Nanobody mutations against a bacterial globin-sensor protein

The target is a bacterial protein containing a globin-sensor domain: MSERQVVDTDTAQEFMSQILDVVDVERLAGIATELEAKSAWFQERLTSAALASMTSDGFEELLGRVFATRGKTRKTLLAMPFEDVRAWMADLLYGDDELPVRFQRFADHLDGVADNLRIDFASELLHFNDPERHWLWTRWMWDPKTKTGSVPLVTYAEYDLGGETAAEVYMKIGRAVAFVHEVGGAAGFQTISRSIFGTDVFLCCVYVVYAYTVLKMRMTQEFNKVMPGLTEFCRRLLGLHRKGPQVAAAPGA

Its binding site combines acidic and hydrophobic helix surfaces with neighboring loops. The starting nanobody is: QVQLVESGGGMVQPGGSLRLSCAASGFPIRIAGMHWVRRAPGKGPEWVSTIIGRVDETYYADSVKGRFTISRDNAKNTLYLQMNSLKPEDTALYYCAKSKYIFSVDPSYIDYWGQGTQVTVSS

Structure prediction before any mutation:
Amino acid sequence: MSERQVVDTDTAQEFMSQILDVVDVERLAGIATELEAKSAWFQERLTSAALASMTSDGFEELLGRVFATRGKTRKTLLAMPFEDVRAWMADLLYGDDELPVRFQRFADHLDGVADNLRIDFASELLHFNDPERHWLWTRWMWDPKTKTGSVPLVTYAEYDLGGETAAEVYMKIGRAVAFVHEVGGAAGFQTISRSIFGTDVFLCCVYVVYAYTVLKMRMTQEFNKVMPGLTEFCRRLLGLHRKGPQVAAAPGA
Amino acid sequence: QVQLVESGGGMVQPGGSLRLSCAASGFPIRIAGMHWVRRAPGKGPEWVSTIIGRVDETYYADSVKGRFTISRDNAKNTLYLQMNSLKPEDTALYYCAKSKYIFSVDPSYIDYWGQGTQVTVSS
């Protein structure tokens, strides 16, 4: 399949239209601005020099801004020797080996953390530290176990997101996300933001629309009463509802 | 222009089978929630089945569950309803319908209807 056949632009357009039935683009642009601020915060603290001087308190603050490092995962990571974790992050972000090798090695170090959360953590570090070069891969974008997520919802079915290793899948997701980003003008979601963060917000909204439909159909009415609104759910999936310094959301977020 | 054209109806004996088709034009069927709705003589419309867009998630009314199968062929832009073990109470005018939304199973969001195809189940 050629690169031109990866993204189903008609589907992406229809998703964007349906998202705008529920939320205005200014609120979505506000979320993209929050992601820019989160990324700027990461970039200040994850430079090679800043990482080398990072304290365990600084690491704890970092984990508070990562969605994947909630609850048990946070406790597990904080129980590891910090000097080791700092070295693993340095290797992930700045090591000499090829990206897929470093990605897999980082994930393999995190013994005691669920496999999906190791991957989400690695991709959040890479993406928010260098959004022009690296991408998110979270379960809401692509879950190989269930074969669900927002990426396959906007790509043609013939586009294979499978792989034998997490690193192989990570690289396939990056290619797919790059193609999705390229159609943002034609699909209409570039109005959120022209940056990669606009694409992140779009893909997150696609997942939330899917999840509310599927979860509502599979679950009792009591579960549906506790579901957050679209923008709040998006913030949760993007790790924007975490503690630490917060940029106030636009009114009605 | 959105159009939905049903076919495949007819007369069949109880226990028989029929396959309904709905040829869609004006939109890609892969991006829409699609429904079958039926109207029996002297009754109001009854939702039968839904297939949501983009995924193979299907939903059925209790009265047809296990006997009917909704499907689509995205390449032919066509929706199908395979009806097995037909009963006299399945006699109705069967409509193909398009949802406004990709993932909605709620018939209140139907924005386009076909003309219907008649299914008659009798000895």

The site includes target Asp8 to Asp21, Pro152 to Ala157, and the region around Thr213. Numbering is sequential along each chain, without an antibody scheme. Every structure and outcome here is predicted, and none rests on measurement.

Each mutant is built on the template, the best design so far, and compared with it. Mutated residues belong to the nanobody, and their contact partners to the target.

Problem 1. Tyrosine goes in place of Arg54 (CDR2), and methionine in place of Val105 (CDR3). Arg54 forms a salt bridge with target Asp8, touches Thr11 and Leu153, and hydrogen-bonds to the backbone of Pro152, Leu153 and Thr155; Val105 touches Met217. Is tighter binding predicted?

Solution. No, far weaker binding is predicted. No reliable pose emerges, so contacts cannot explain why.

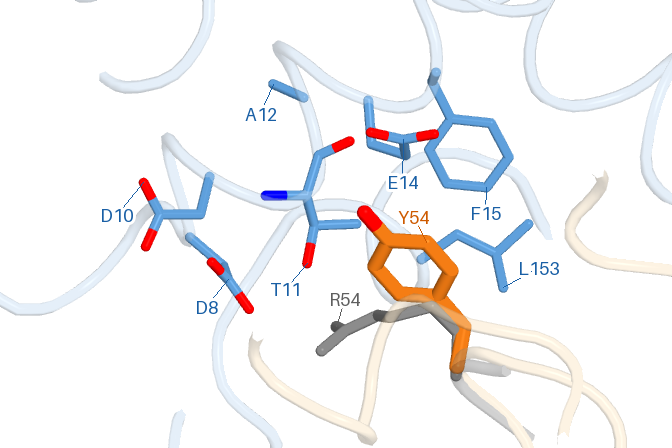
Tyrosine in place of Arg54, overlaid on the template's pose near target Asp8 and Leu153, with the old side chain gray, the new orange and target residues blue. The close-ups each come from a single predicted structure, whose polar contacts are dashed; the text goes by what most predictions agree on, which may be fewer bonds.

Problem 2. Glutamine goes in place of Arg54, beside target Asp8, and threonine in place of Val105, against Met217. Does this undermine the template?

Solution. Yes, it severely undermines predicted binding. The pose is uncertain, though losing a positive charge may contribute.

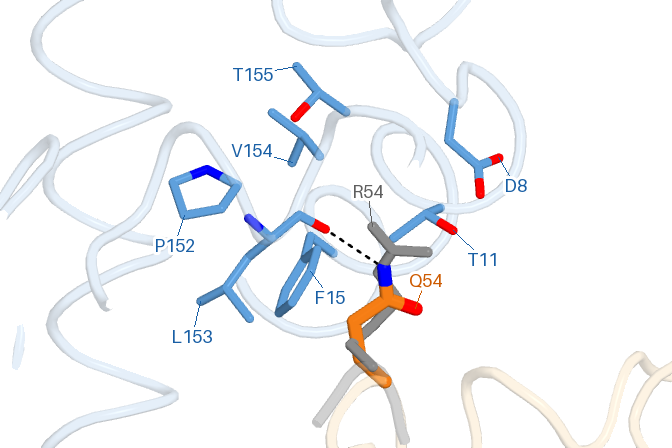
Glutamine in place of Arg54, with target Asp8, Leu153 and Thr155.

Problem 3. CDR3 takes tryptophan in place of Tyr101, which touches target Gln18, and tyrosine in place of Phe103, which nestles among Phe15, Leu153, Val209, Tyr210 and Thr213. What is the binding outcome?

Solution. A large predicted reduction, with no dependable pose. Extra bulk, or a hydroxyl in hydrophobic surroundings, may be responsible.

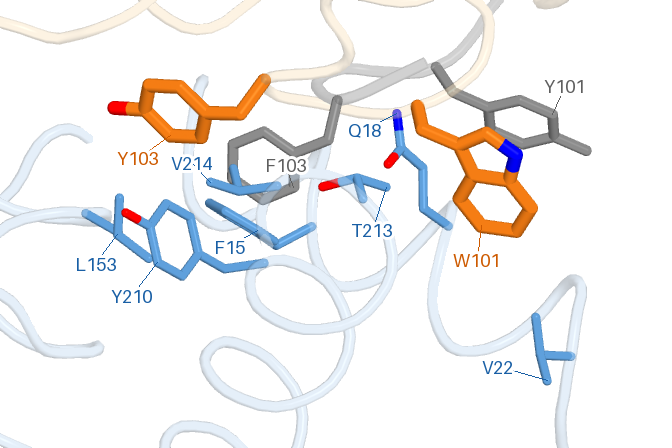
Tryptophan and tyrosine in place of Tyr101 and Phe103, with target Phe15, Gln18 and Tyr210.

Problem 4. Lysine goes in place of Arg54, target Asp8's partner, and glycine in place of Tyr101, against Gln18. Is this an improvement?

Solution. No; predicted binding is about the same, and the template stays. Lys54 keeps the Asp8 salt bridge and Thr155 bond, while Gly101's backbone hydrogen-bonds to Glu14. Lysine, also long and positive, seems able to stand in for arginine.

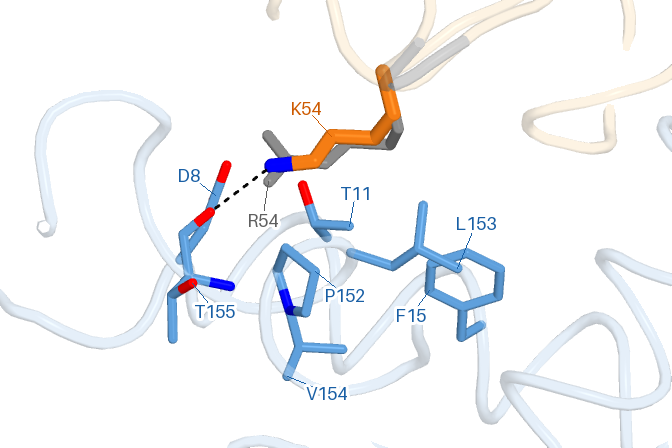
Lysine in place of Arg54, with target Asp8 and Thr155.

Problem 5. Serine goes in place of Gly33 (CDR1), which has no lasting contact, and leucine in place of Phe103, in the target's hydrophobic patch around Phe15. Would this disrupt binding?

Solution. No, it greatly enhances predicted binding, and this mutant becomes the template. Leu103 keeps the patch contacts except Leu153 and takes over nanobody Ile102's backbone bond to target Gln18. Ser33 makes no steady contact, and Arg54 loses its salt bridge. Leucine may fit better, but an indirect contribution from serine remains possible.

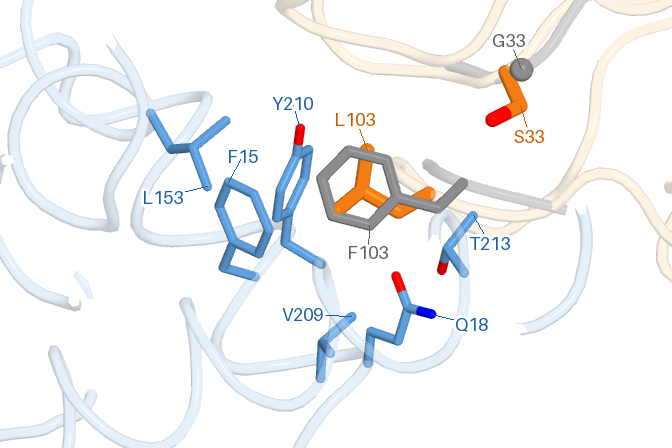
Serine and leucine in place of Gly33 and Phe103, with target Phe15, Gln18 and Val209.

Problem 6. Tyrosine goes in place of Val55 (CDR2), which grazes target Leu153, and tryptophan in place of Tyr101, which now touches Gln18 and hydrogen-bonds to Asp21. Is the mutant expected to keep, gain or lose binding?

Solution. It is expected to lose heavily, and its pose is unresolved. Both Trp101 mutants fare badly, suggesting the larger ring fits poorly, though neither isolates it.

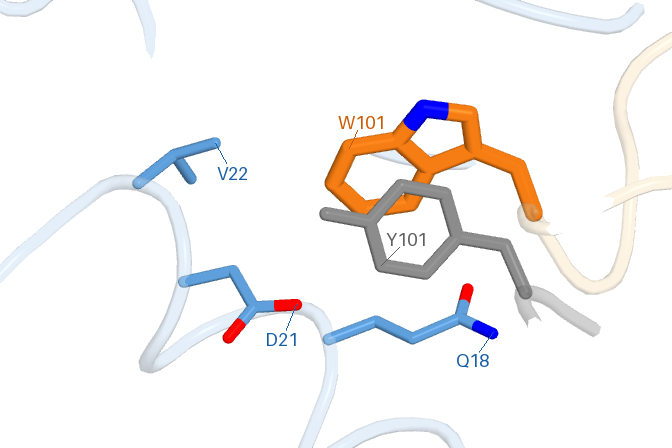
Tryptophan in place of Tyr101, with target Gln18, Asp21 and Val22.

Problem 7. CDR2 takes leucine in place of Ile52, which rests against target Thr213. Does this mutant bind more tightly?

Solution. Yes, tighter binding is predicted, and Leu52 joins the template. It still touches Thr213, while nanobody Glu57 gains packing against target Tyr210. Moving the side chain's branch point may help CDR2 settle.

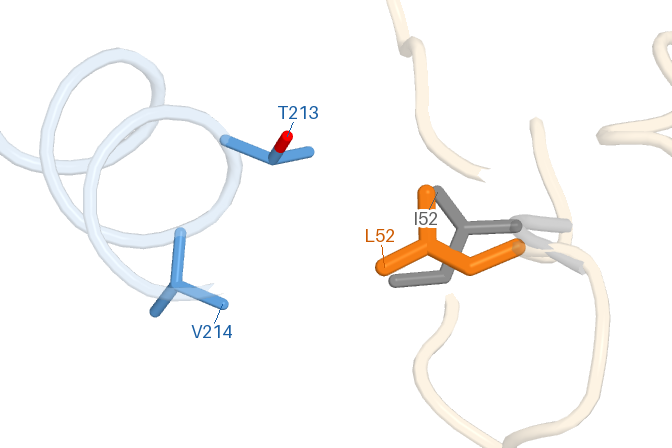
Leucine in place of Ile52, with target Thr213 and Val214.

Problem 8. Phenylalanine goes in place of Leu103, in the target's hydrophobic patch, and proline in place of Val105, against Met217. Does this undermine the template?

Solution. Yes, modelled binding weakens. Phe103 adds contact with Val214 and Pro105 with Phe223, but the backbone bond to Gln18 disappears, as does nanobody Glu57's hold on target Tyr210. Added bulk or stiffness may shift the loops.

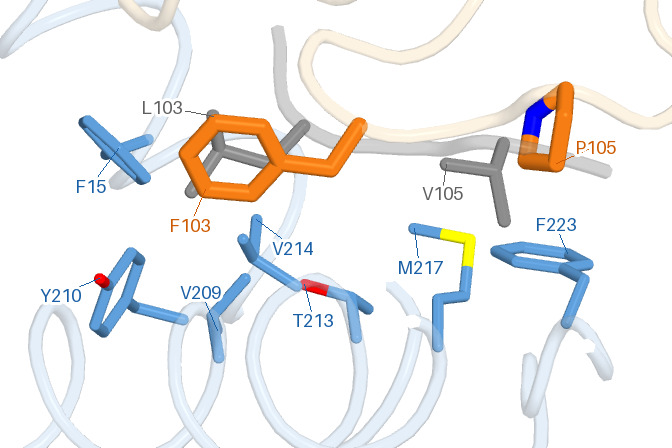
Phenylalanine and proline in place of Leu103 and Val105, with target Phe15, Val214 and Phe223.

Problem 9. Serine goes in place of Arg54, which bonds to the target backbone at Pro152 and Thr155, and methionine in place of Ile102 (CDR3), which touches Thr11, Glu14 and Phe15. What happens to binding?

Solution. A large computed reduction. Met102 keeps those partners, but Ser54 makes only a bond to Leu153's backbone. Serine's short, uncharged side chain is the likelier cause.

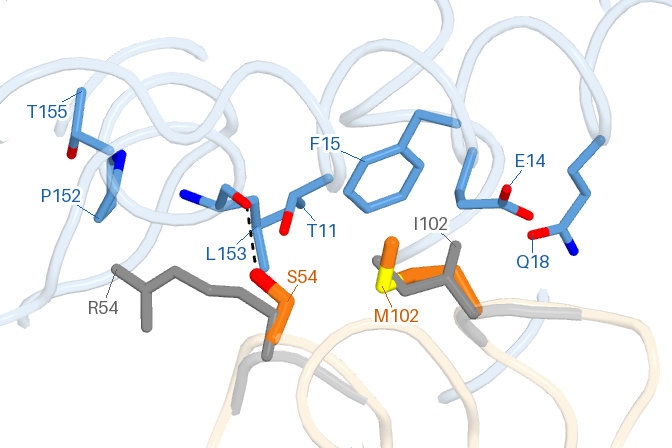
Serine and methionine in place of Arg54 and Ile102, with target Phe15 and Leu153.

Problem 10. Valine goes in place of Ile29 (CDR1), which lacks steady contacts, and threonine in place of Glu57 (CDR2), which hydrogen-bonds to target Tyr210. Does binding improve?

Solution. No; predicted binding holds level, and the template stays. Val29 remains unengaged, Thr57 brushes Val214, and nanobody Val55 now meets target Tyr210. Glutamate's hydrogen bond appears dispensable.

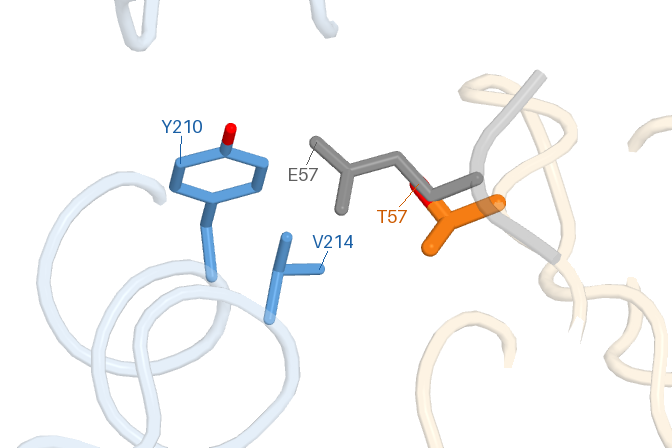
Threonine in place of Glu57, with target Tyr210 and Val214.

Problem 11. Leucine goes in place of Ile31 (CDR1), which touches target Asp10 and Glu14, and threonine in place of Ile102, against Thr11, Glu14 and Phe15. Would binding be disrupted?

Solution. Yes, predicted binding falls. Leu31 trades Glu14 for Thr11, and Thr102 retains only Phe15. Smaller, polar threonine probably covers this helix less well.

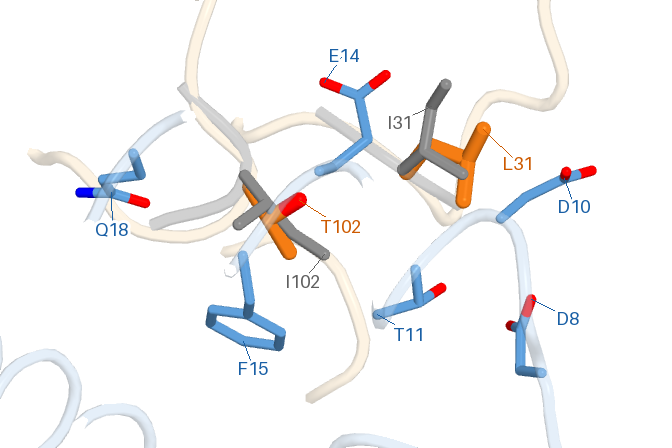
Leucine and threonine in place of Ile31 and Ile102, with target Thr11, Glu14 and Phe15.

Problem 12. Lysine goes in place of Arg54, bonded to target Pro152 and Thr155, and isoleucine in place of Glu57, bonded to Tyr210. Should we expect binding to be kept, gained or lost?

Solution. A gain is expected, and both mutations enter the template. Lys54 restores the Asp8 salt bridge and keeps the Thr155 bond, while Ile57 lies against Val214. Charge pairing, hydrophobic contact or both could account for it.

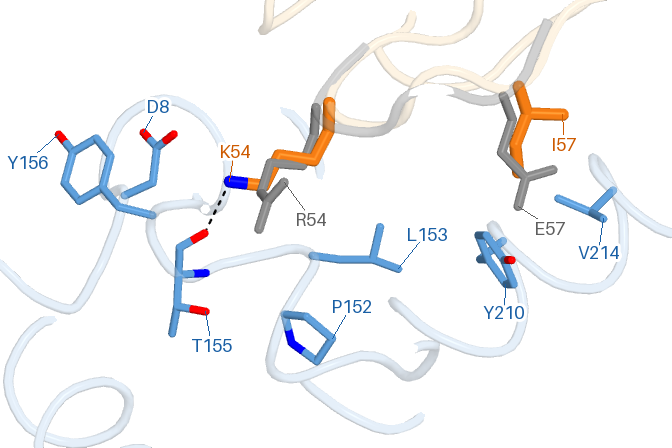
Lysine and isoleucine in place of Arg54 and Glu57, with target Asp8, Thr155 and Val214.

Problem 13. Methionine goes in place of Lys54, partner of target Asp8 and Thr155, and valine in place of Ile102, against Thr11, Glu14 and Phe15. Is binding tighter?

Solution. No, it is predicted to be far weaker. Met54 still touches Thr11 and Leu153 but loses the salt bridge and hydrogen bond, and Val102 no longer reaches Thr11. Length without charge may be insufficient at position 54, though valine could share the blame.

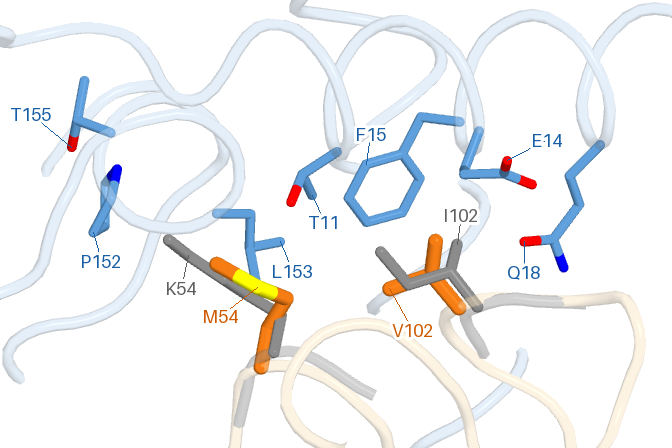
Methionine and valine in place of Lys54 and Ile102, with target Thr11, Phe15 and Leu153.

Problem 14. Leucine goes in place of Ile31, against target Asp10 and Glu14, and isoleucine in place of Leu103, in the hydrophobic patch. Does this undermine the template?

Solution. No, predicted binding keeps pace, though neither mutation is carried forward. Leu31 adds Thr11, Ile103 drops Tyr210 but keeps the Gln18 bond, and Lys54 loses its salt bridge. Both sites seem to tolerate these isomers.

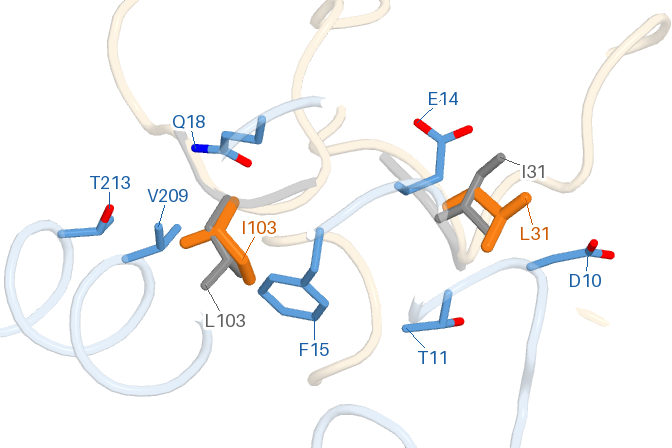
Leucine and isoleucine in place of Ile31 and Leu103, with target Thr11, Phe15 and Gln18.

Problem 15. Lysine goes in place of Ile31, against target Asp10 and Glu14, and tyrosine in place of Ser104 (CDR3), which skims Thr213. What is the binding outcome?

Solution. A steep predicted reduction. Lys31 pairs with target Asp8, while nanobody Arg30 loses its salt bridges to Asp8 and Asp10, and Lys54 loses its own. Tyr104 only grazes Gln18 and Thr213. The new lysine may compete with established charges, or tyrosine may crowd its loop.

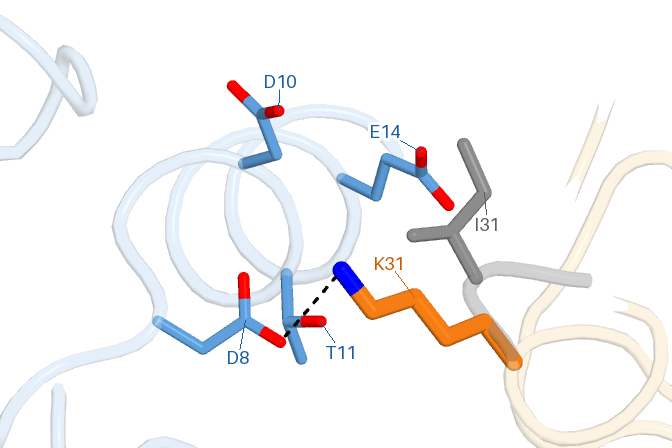
Lysine in place of Ile31, with target Asp8, Asp10 and Glu14.

Problem 16. Glutamine goes in place of Ile31, against target Asp10 and Glu14, and aspartate in place of Tyr101, hydrogen-bonded to Asp21. Is this an improvement?

Solution. No, a large predicted regression. Gln31 keeps both partners, but Asp101 sits near the equally negative Asp21, and nanobody Arg30 and Lys54 each lose a salt bridge. Repulsion plausibly contributes.

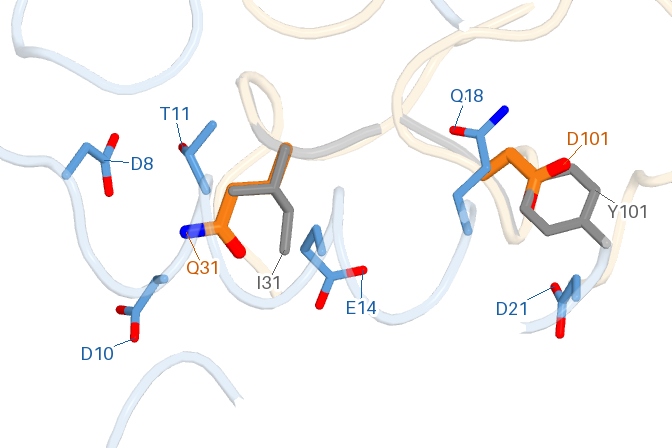
Glutamine and aspartate in place of Ile31 and Tyr101, with target Asp10, Glu14 and Asp21.

The best design is mutant 12, predicted to bind far better than the start. It carries Ser33, Leu52, Lys54, Ile57 and Leu103: QVQLVESGGGMVQPGGSLRLSCAASGFPIRIASMHWVRRAPGKGPEWVSTILGKVDITYYADSVKGRFTISRDNAKNTLYLQMNSLKPEDTALYYCAKSKYILSVDPSYIDYWGQGTQVTVSS

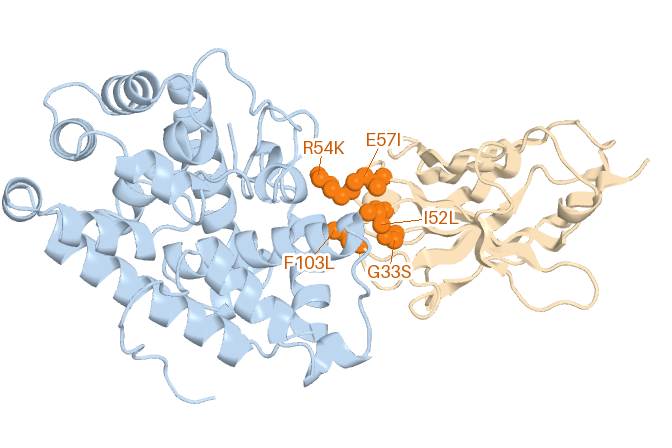
The final complex, with the target pale blue, the nanobody pale orange and side chains that differ from the start as orange spheres.

The predictions favor positive charges facing the target's acidic residues: nanobody Arg30 at Asp8 and Asp10, Lys100 at Asp21, and lysine or arginine at position 54, reaching the Thr155 backbone near Asp8. For packing, they favor branched hydrophobic side chains on the nanobody: leucine or isoleucine at 31 and 103, leucine at 52, and isoleucine at 102 and perhaps 57.

They disfavor nanobodies with an uncharged residue at 54, a smaller one at 102, an aromatic ring at 103, tryptophan or aspartate at 101, or lysine or glutamine at 31. Only Leu52 is tested alone, so the other preferences are inferred from paired mutations and modelled contacts.